# Side-chain requirements of a minibinder against a Flavobacterium membrane-binding protein

This site on a Flavobacterium membrane-binding protein combines a greasy helix with strands that mix aromatic, polar and charged side chains. A 76-residue helical minibinder must cover the nonpolar surface without stranding the polar groups. All structures and binding effects here are computed, and none has been tested experimentally.

Target sequence: MKKYIMIAAVLISSVVMAQNKQPKLEAVGDMVKVTYLHDNGQVQQQGYYKNGKLEGQWVSFDDKGNKVAVAEYNNGQKVGTWLHWNEAAISQVSYSNNRIASVRNIKKDNLVNVD

Starting binder: SSSAIEKIKKIQEIIKEIRKKAFEYFQSQFDRIIEEAENDDDKSEEEVEEQIIDVEFSYLFEKQKEVFKVWMSFLQ

Predicted structure:
């Protein structure tokens, strides 16, 4: 098996290590905005639930405040354009109702004015 | 306050078990994808990478859903 697949899985695992801090919950219309925290109090993940399902934009951060991923959900299904940051690149993944429609890897040394 | 501390500790134990089970599940999914790729000469590297990325995204965001339910039940 290719070593980058194993390295990628290990990196994701190490970045999203779980903790038990109480999340912040805020009612926003018919949704609940949830903010999960790292042990150091920095934002770990933020997004919305609607009717108990992931909804809208979700963002994940490492414990230094850097984005790890940006996601979009509709009624609990993966939709839209997703981004994942790693040490060398950004993976851009387009979803259609939980199915990957396309994948593009963008090396960080090729980026100009990226958000 | 002593009762509140005990309640929070109980919640933390529940969440610890939820996260342990989620980690074990997603690790088994990674292992399965790798094993299937080793046993299928026709599976391209791109197909395997897409499966891994999909599982990674599920682990990142969806592992927290059961944790959310626990906190919602205790904060209401």
């Amino acid at each position: 098996m290719k070593k980058y697949i194993m390295i990628a899985a290990v990196l994701i695992s190490s970045v999203v290590m779980a903790q038990n801090k109480q999340p912040k919950l805020e009612a926003v219309g018919d949704m609940v905005k949830v903010t999960y925290l790292h042990d150091n109090g920095q934002v770990q993940q933020q997004g919305y639930y609607k009717n108990g399902k992931l909804e809208g934009q979700w963002v994940s951060f490492d414990d230094k405040g850097n984005k790890v991923a940006v996601a979009e959900y509709n009624n609990g299904q993966k939709v839209g354009t997703w981004l994942h940051w790693n040490e060398a690149a950004i993976s851009q993944v387009s979803y259609s109702n939980n199915r990957i429609a396309s994948v593009r890897n963008i090396k960080k040394d090729n980026l100009v004015n990226v958000d | 306050s002593s009762s509140a501390i005990e309640k929070i500790k109980k919640i933390q134990e529940i969440i610890k078990e939820i996260r342990k089970k989620a980690f074990e599940y997603f690790q088994s999914q990674f292992d399965r994808i790798i094993e299937e790729a080793e046993n299928d000469d026709d599976k391209s590297e791109e197909e395997v990478e897409e499966q891994i990325i999909d599982v990674e995204f599920s682990y990142l965001f969806e592992k927290q859903k059961e944790v959310f339910k626990v906190w919602m039940s205790f904060l209401q």

Edits always refer to the binder, and target residues are marked as such.

## 1. F30Y, L60W, K65H

With these edits, the modelled interface deteriorates sharply, and no reliable pose emerges. In helix 2, L60 had a backbone hydrogen bond to target Q45, and K65 lay against target Y49 and L54. Rigid rings may fit poorly there. F30, in helix 1, had no consistent contact.

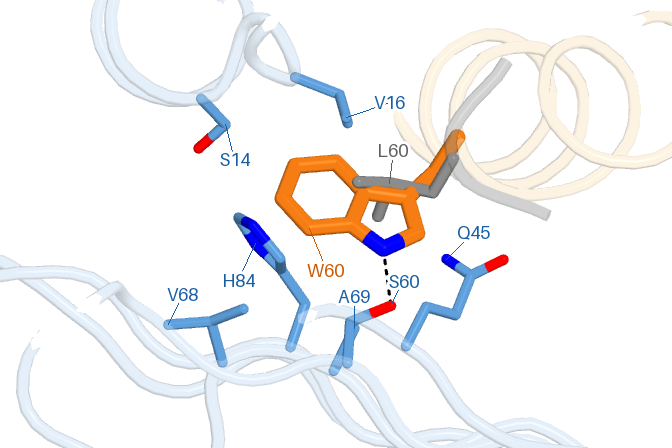
L60W near target Q45 and S60, with the old side chain gray, the new one orange and target residues blue. These views use one predicted model apiece and draw its polar contacts as dashes; the text counts only contacts that most of the models share.

## 2. F30M, A37E, F68V

The modelled interface deteriorates and the binder repositions. Helix 1 positions 30 and 37 lack stable contacts before and after. In helix 2, valine keeps target Y49 and finds V34 but loses L25 and V32, suggesting insufficient reach.

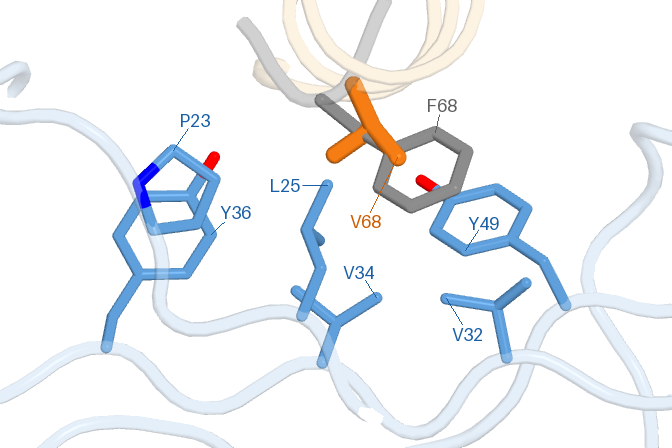
F68V near target L25, V32, V34 and Y49.

## 3. E45D, E50G, I52L, S58D

These helix 2 edits improve the modelled interface and form the new working design. Where E45 only grazed target Y4, D45 hydrogen-bonds to it and forms a salt bridge with target K3. D58 turns a hydrogen bond with target K78 into a salt bridge. G50 largely releases target I100 and V103, while L52 brushes the target helix. Charge pairing plausibly drives the gain, though no edit is isolated.

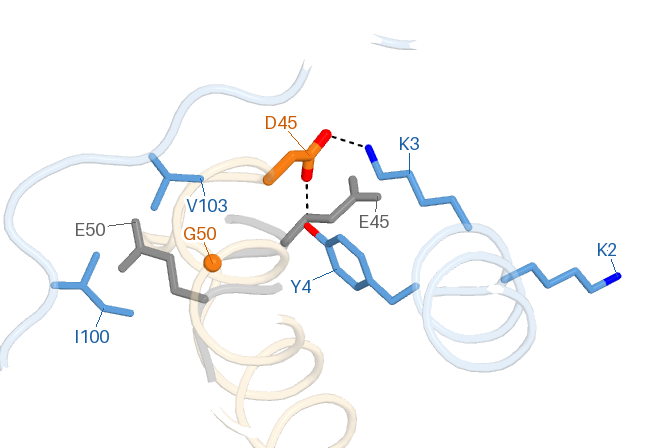
E45D and E50G near target K3, Y4, I100 and V103.

## 4. Q12F, L52S, F57I, K65Y

The modelled interface deteriorates severely, leaving no credible pose. F57, in helix 2, had rested among target W82, H84, V93 and Y95, a broad surface that branched isoleucine may cover poorly. Q12F also removes the amide that bonded to the target N20 backbone.

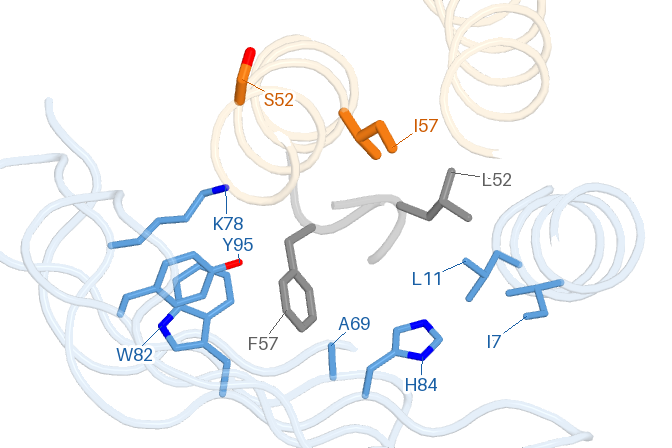
F57I and L52S near target W82, Y95 and L11, overlaid on the earlier pose.

## 5. D54L, E56A, D58R

Removing these helix 2 acids makes the modelled interface much worse, with placement uncertain. D54 and D58 had paired with target K78, and E56 had hydrogen-bonded to target H84. Leucine and alanine cannot replace those bonds, and arginine probably repels the lysine.

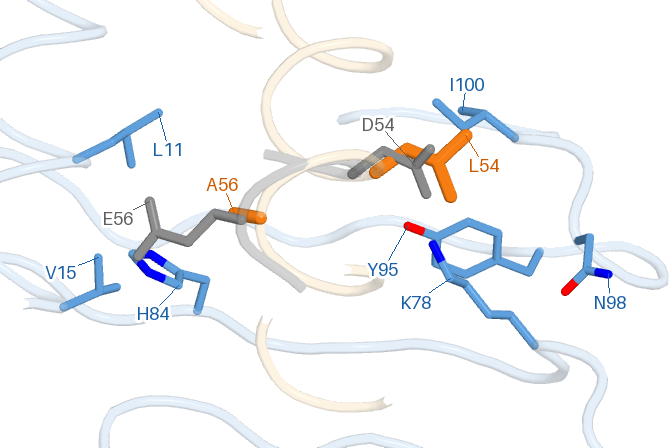
E56A and D54L near target H84, K78 and Y95, overlaid on the earlier pose.

## 6. S3T, L60P, F68Y

Here the modelled interface deteriorates greatly, and docking is unresolved. Proline probably distorts helix 2 where the L60 backbone bonded to target Q45. The effects of F68Y, beside target V32 and Y49, and of S3T, in a noncontacting loop, cannot be separated from this.

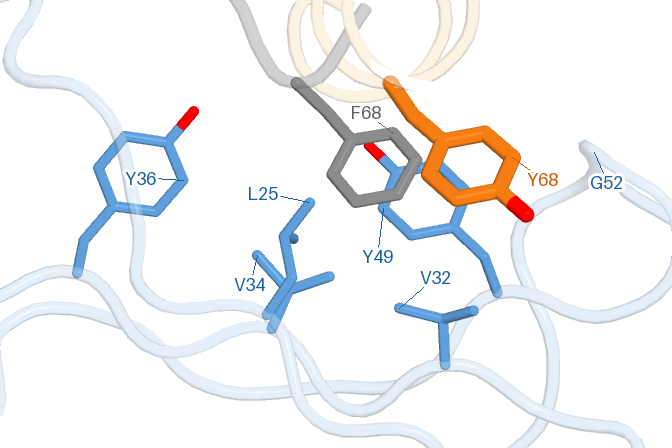
F68Y near target L25, V32 and Y49.

## 7. Q27I, E56Q, F57H

A large deterioration of the modelled interface follows. H57 hydrogen-bonds to target Y95 but loses target A69, L83 and H84. Q56 adds hydrogen bonds, and I27, in helix 1, settles against target I12. These gains apparently cannot replace phenylalanine's nonpolar coverage, although losing the E56 charge may also matter.

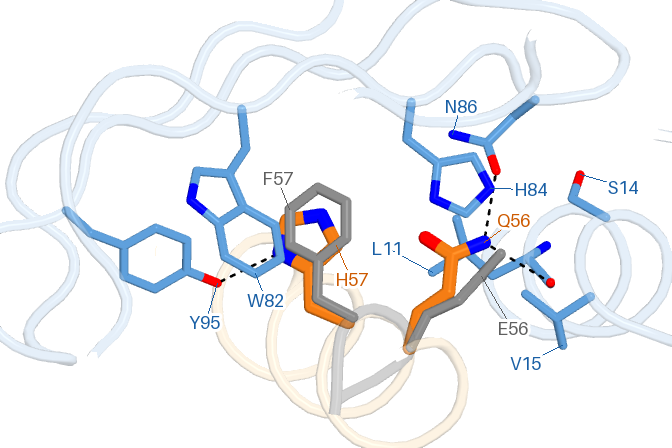
F57H and E56Q near target W82, H84 and Y95.

## 8. E46N, E49D, F61Y, E62G

The modelled interface deteriorates markedly, with no dependable pose. F61 had filled a pocket lined by target W58, A69, A71, Y73 and W82, where an added hydroxyl may be hard to bury. Glycine could also loosen helix 2, and the shorter residues at 46 and 49 may reach target V103 and I7 less well.

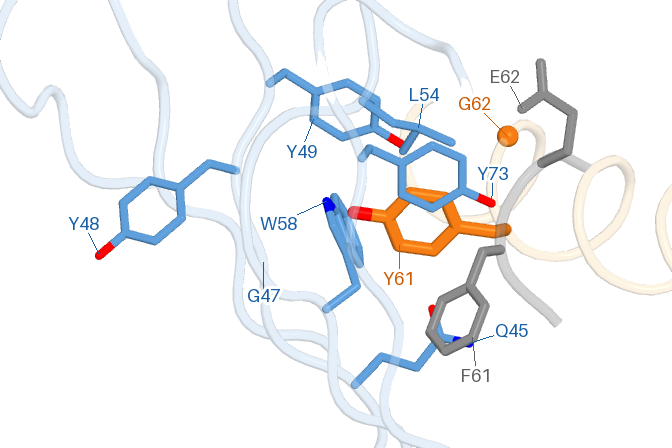
F61Y and E62G near target W58, Y73 and L54, overlaid on the earlier pose.

## 9. F30Y, E38L, V48I, W71Q

This variant's modelled interface deteriorates. Q71, late in helix 2, keeps target Q22 but loses P23, whose ring offered tryptophan a stacking surface. Y30 loses target A8. L38 and I48 touch target Y4, yet D45 loses its bonds to target K3 and Y4, so the cost may be shared.

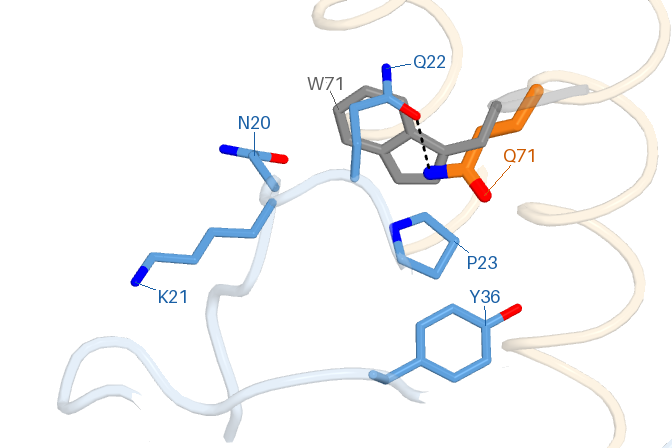
W71Q near target Q22 and P23.

## 10. E56M, F61E, F68M

The result is a steep deterioration of the modelled interface, without a trustworthy pose. F61E would put a charge into the target's aromatic pocket, probably at a high desolvation cost. The methionines remove the group bonding to target H84 and the ring against target Y49.

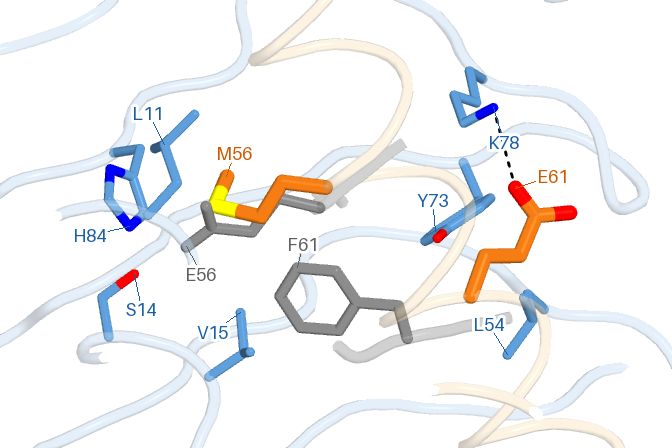
F61E and E56M near target Y73, K78 and H84.

## 11. I15F, E56D, F57V, Q64R

The modelled interface deteriorates heavily, and the binder cannot be reliably placed. Valine likely underfills the surface around target W82 and Y95, while aspartate may fall short of target H84. I15 and Q64 had made only glancing contacts.

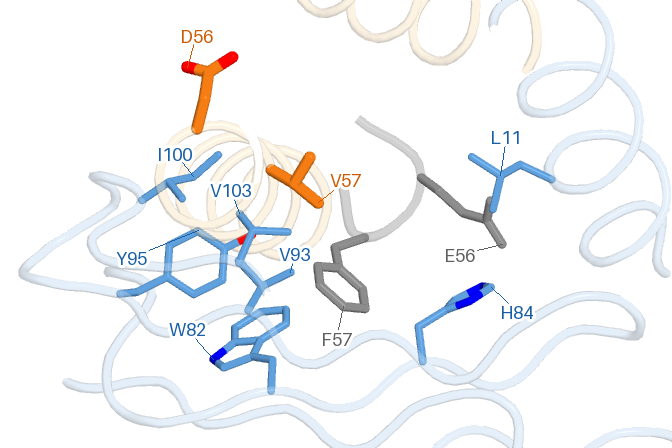
F57V and E56D near target W82, Y95 and H84, overlaid on the earlier pose.

## 12. Q12N, E38M, Q51F, E62W

The modelled interface is essentially unchanged, so the working design stays. In helix 1, N12 loses the hydrogen bond to target N20, and M38 leaves target M1. In helix 2, F51 engages target I100, while W62 finds no lasting partner. D45 loses its polar bonds as K63 gains one to target Q44, so gains and losses may cancel.

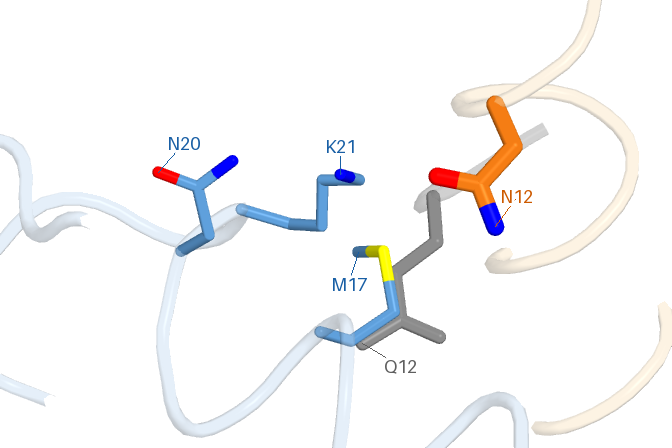
Q12N near target N20 and K21.

## 13. Q27I, F57N, L60V

These edits leave the modelled interface far poorer. V60 preserves leucine's contacts, and I27 again meets target I12. N57 hydrogen-bonds to target H84 and Y95 but gives up target A69, L83 and V93. As with histidine, polar bonds seem a poor exchange for the phenyl ring.

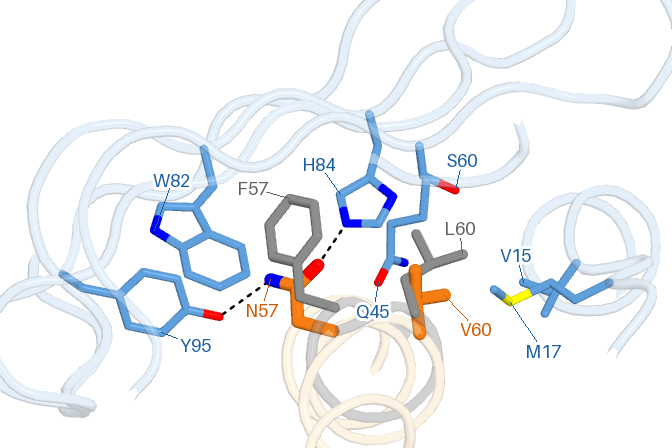
F57N and L60V near target W82, Y95 and V15.

## 14. R19F, A37V, F61H

The modelled interface deteriorates drastically, with no convincing pose. Smaller, more polar histidine may suit the pocket around target W58 and Y73 poorly. The helix 1 edits could contribute, since A37 sat against target Y4 and R19 skimmed the loop around target Q19.

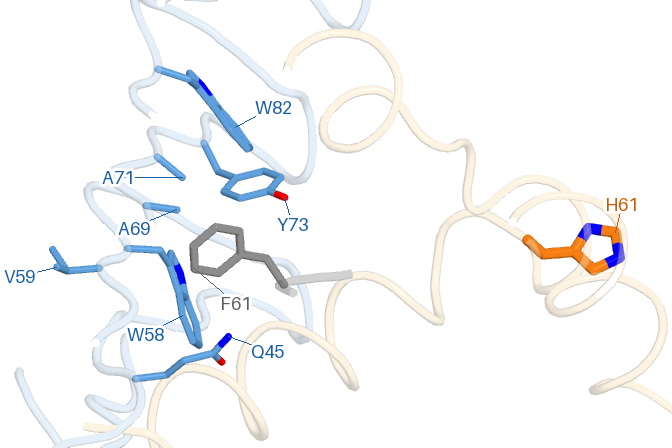
F61H near target W58, Y73 and W82, overlaid on the earlier pose.

## 15. L60R, K65R, F68Y

The modelled interface improves, and these helix 2 edits join the working design. R60 trades leucine's contact with target V15 for hydrogen bonds to target S60 and the S14 backbone, retaining the bond to target Q45. R65 stays against target Y49 and adds a bond to the target G52 backbone. Long, flexible hydrogen-bond donors seem to suit these polar margins. Y68 exchanges target V32 for L25, and its presence suggests that proline was the greater problem in variant 6.

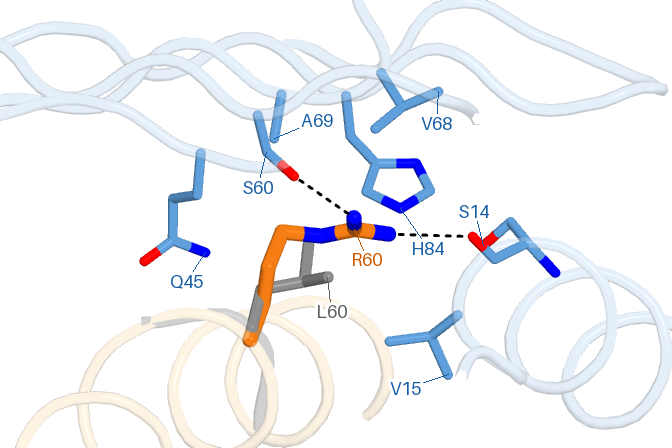
L60R near target S14, Q45 and S60.

## 16. F23Y, E49D, Q64S

With this set, the modelled interface deteriorates strongly. S64, in helix 2, loses glutamine's hydrogen bonds to target Y36 and Q44, though its backbone bonds to target Y49. D49 keeps target N105 but leaves I7. In helix 1, Y23 moves from target I12 to V15, and F26 and F30 shed contacts, suggesting a looser grip on the target helix.

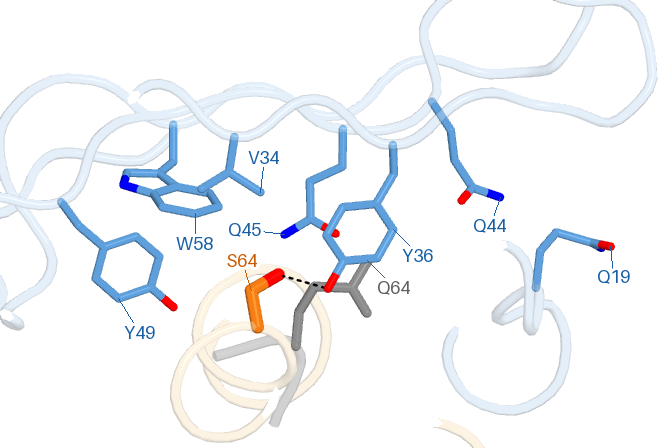
Q64S near target Y36, Q44 and Y49.

## 17. L52M, Y59V, R65K, Y68H

These helix 2 edits cause the modelled interface to deteriorate. K65 loses the bond to the target G52 backbone, and V59 only grazes target V15, which tyrosine covered. H68 bonds to target Y36 but leaves L25, while M52 contacts target Y4. Reduced reach at 59, 65 and 68 may outweigh the gains.

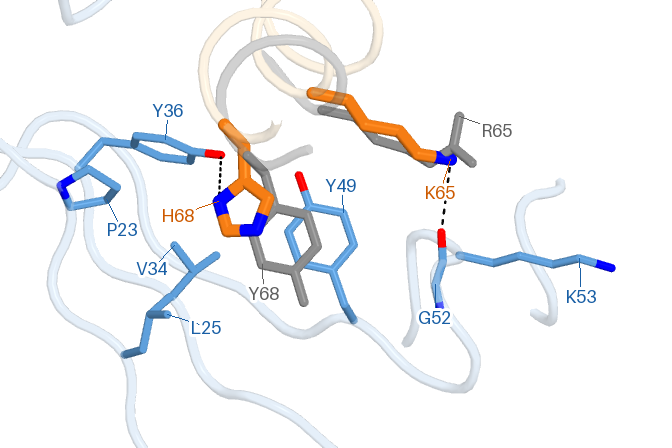
Y68H and R65K near target L25, Y36, Y49 and G52.

## What the target asks of a binder

The best design is variant 15, carrying E45D, E50G, I52L, S58D, L60R, K65R and F68Y. Its modelled interface is confidently predicted and far better than the starting one.

Final binder: SSSAIEKIKKIQEIIKEIRKKAFEYFQSQFDRIIEEAENDDDKSDEEVEGQLIDVEFDYRFEKQREVYKVWMSFLQ

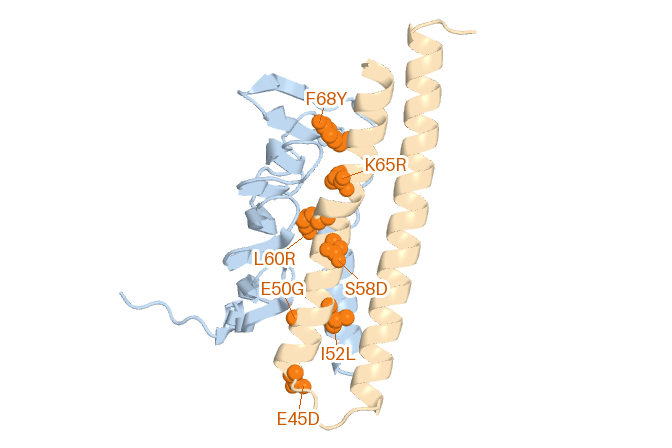
The final complex, with the target pale blue, the binder pale orange and side chains changed from the start as orange spheres.

Because edits came in groups, individual preferences remain inferences. The predictions favor phenylalanine at binder positions 57 and 61, covering the target's aromatic strands, and large rings at 68 and 71, against target Y49 and P23. Binder F23, F26 and F30 supply nonpolar cover for the target helix around I12.

Around this core, the predictions favor acids at binder 45, 54 and 58, facing target K3 and K78, and glutamate at 56, beside target H84. Arginines at binder 60 and 65 and glutamine at 64 reach the polar margins. They disfavor smaller or more polar residues at 57 and 61, proline within helix 2, and positive charge facing target K78.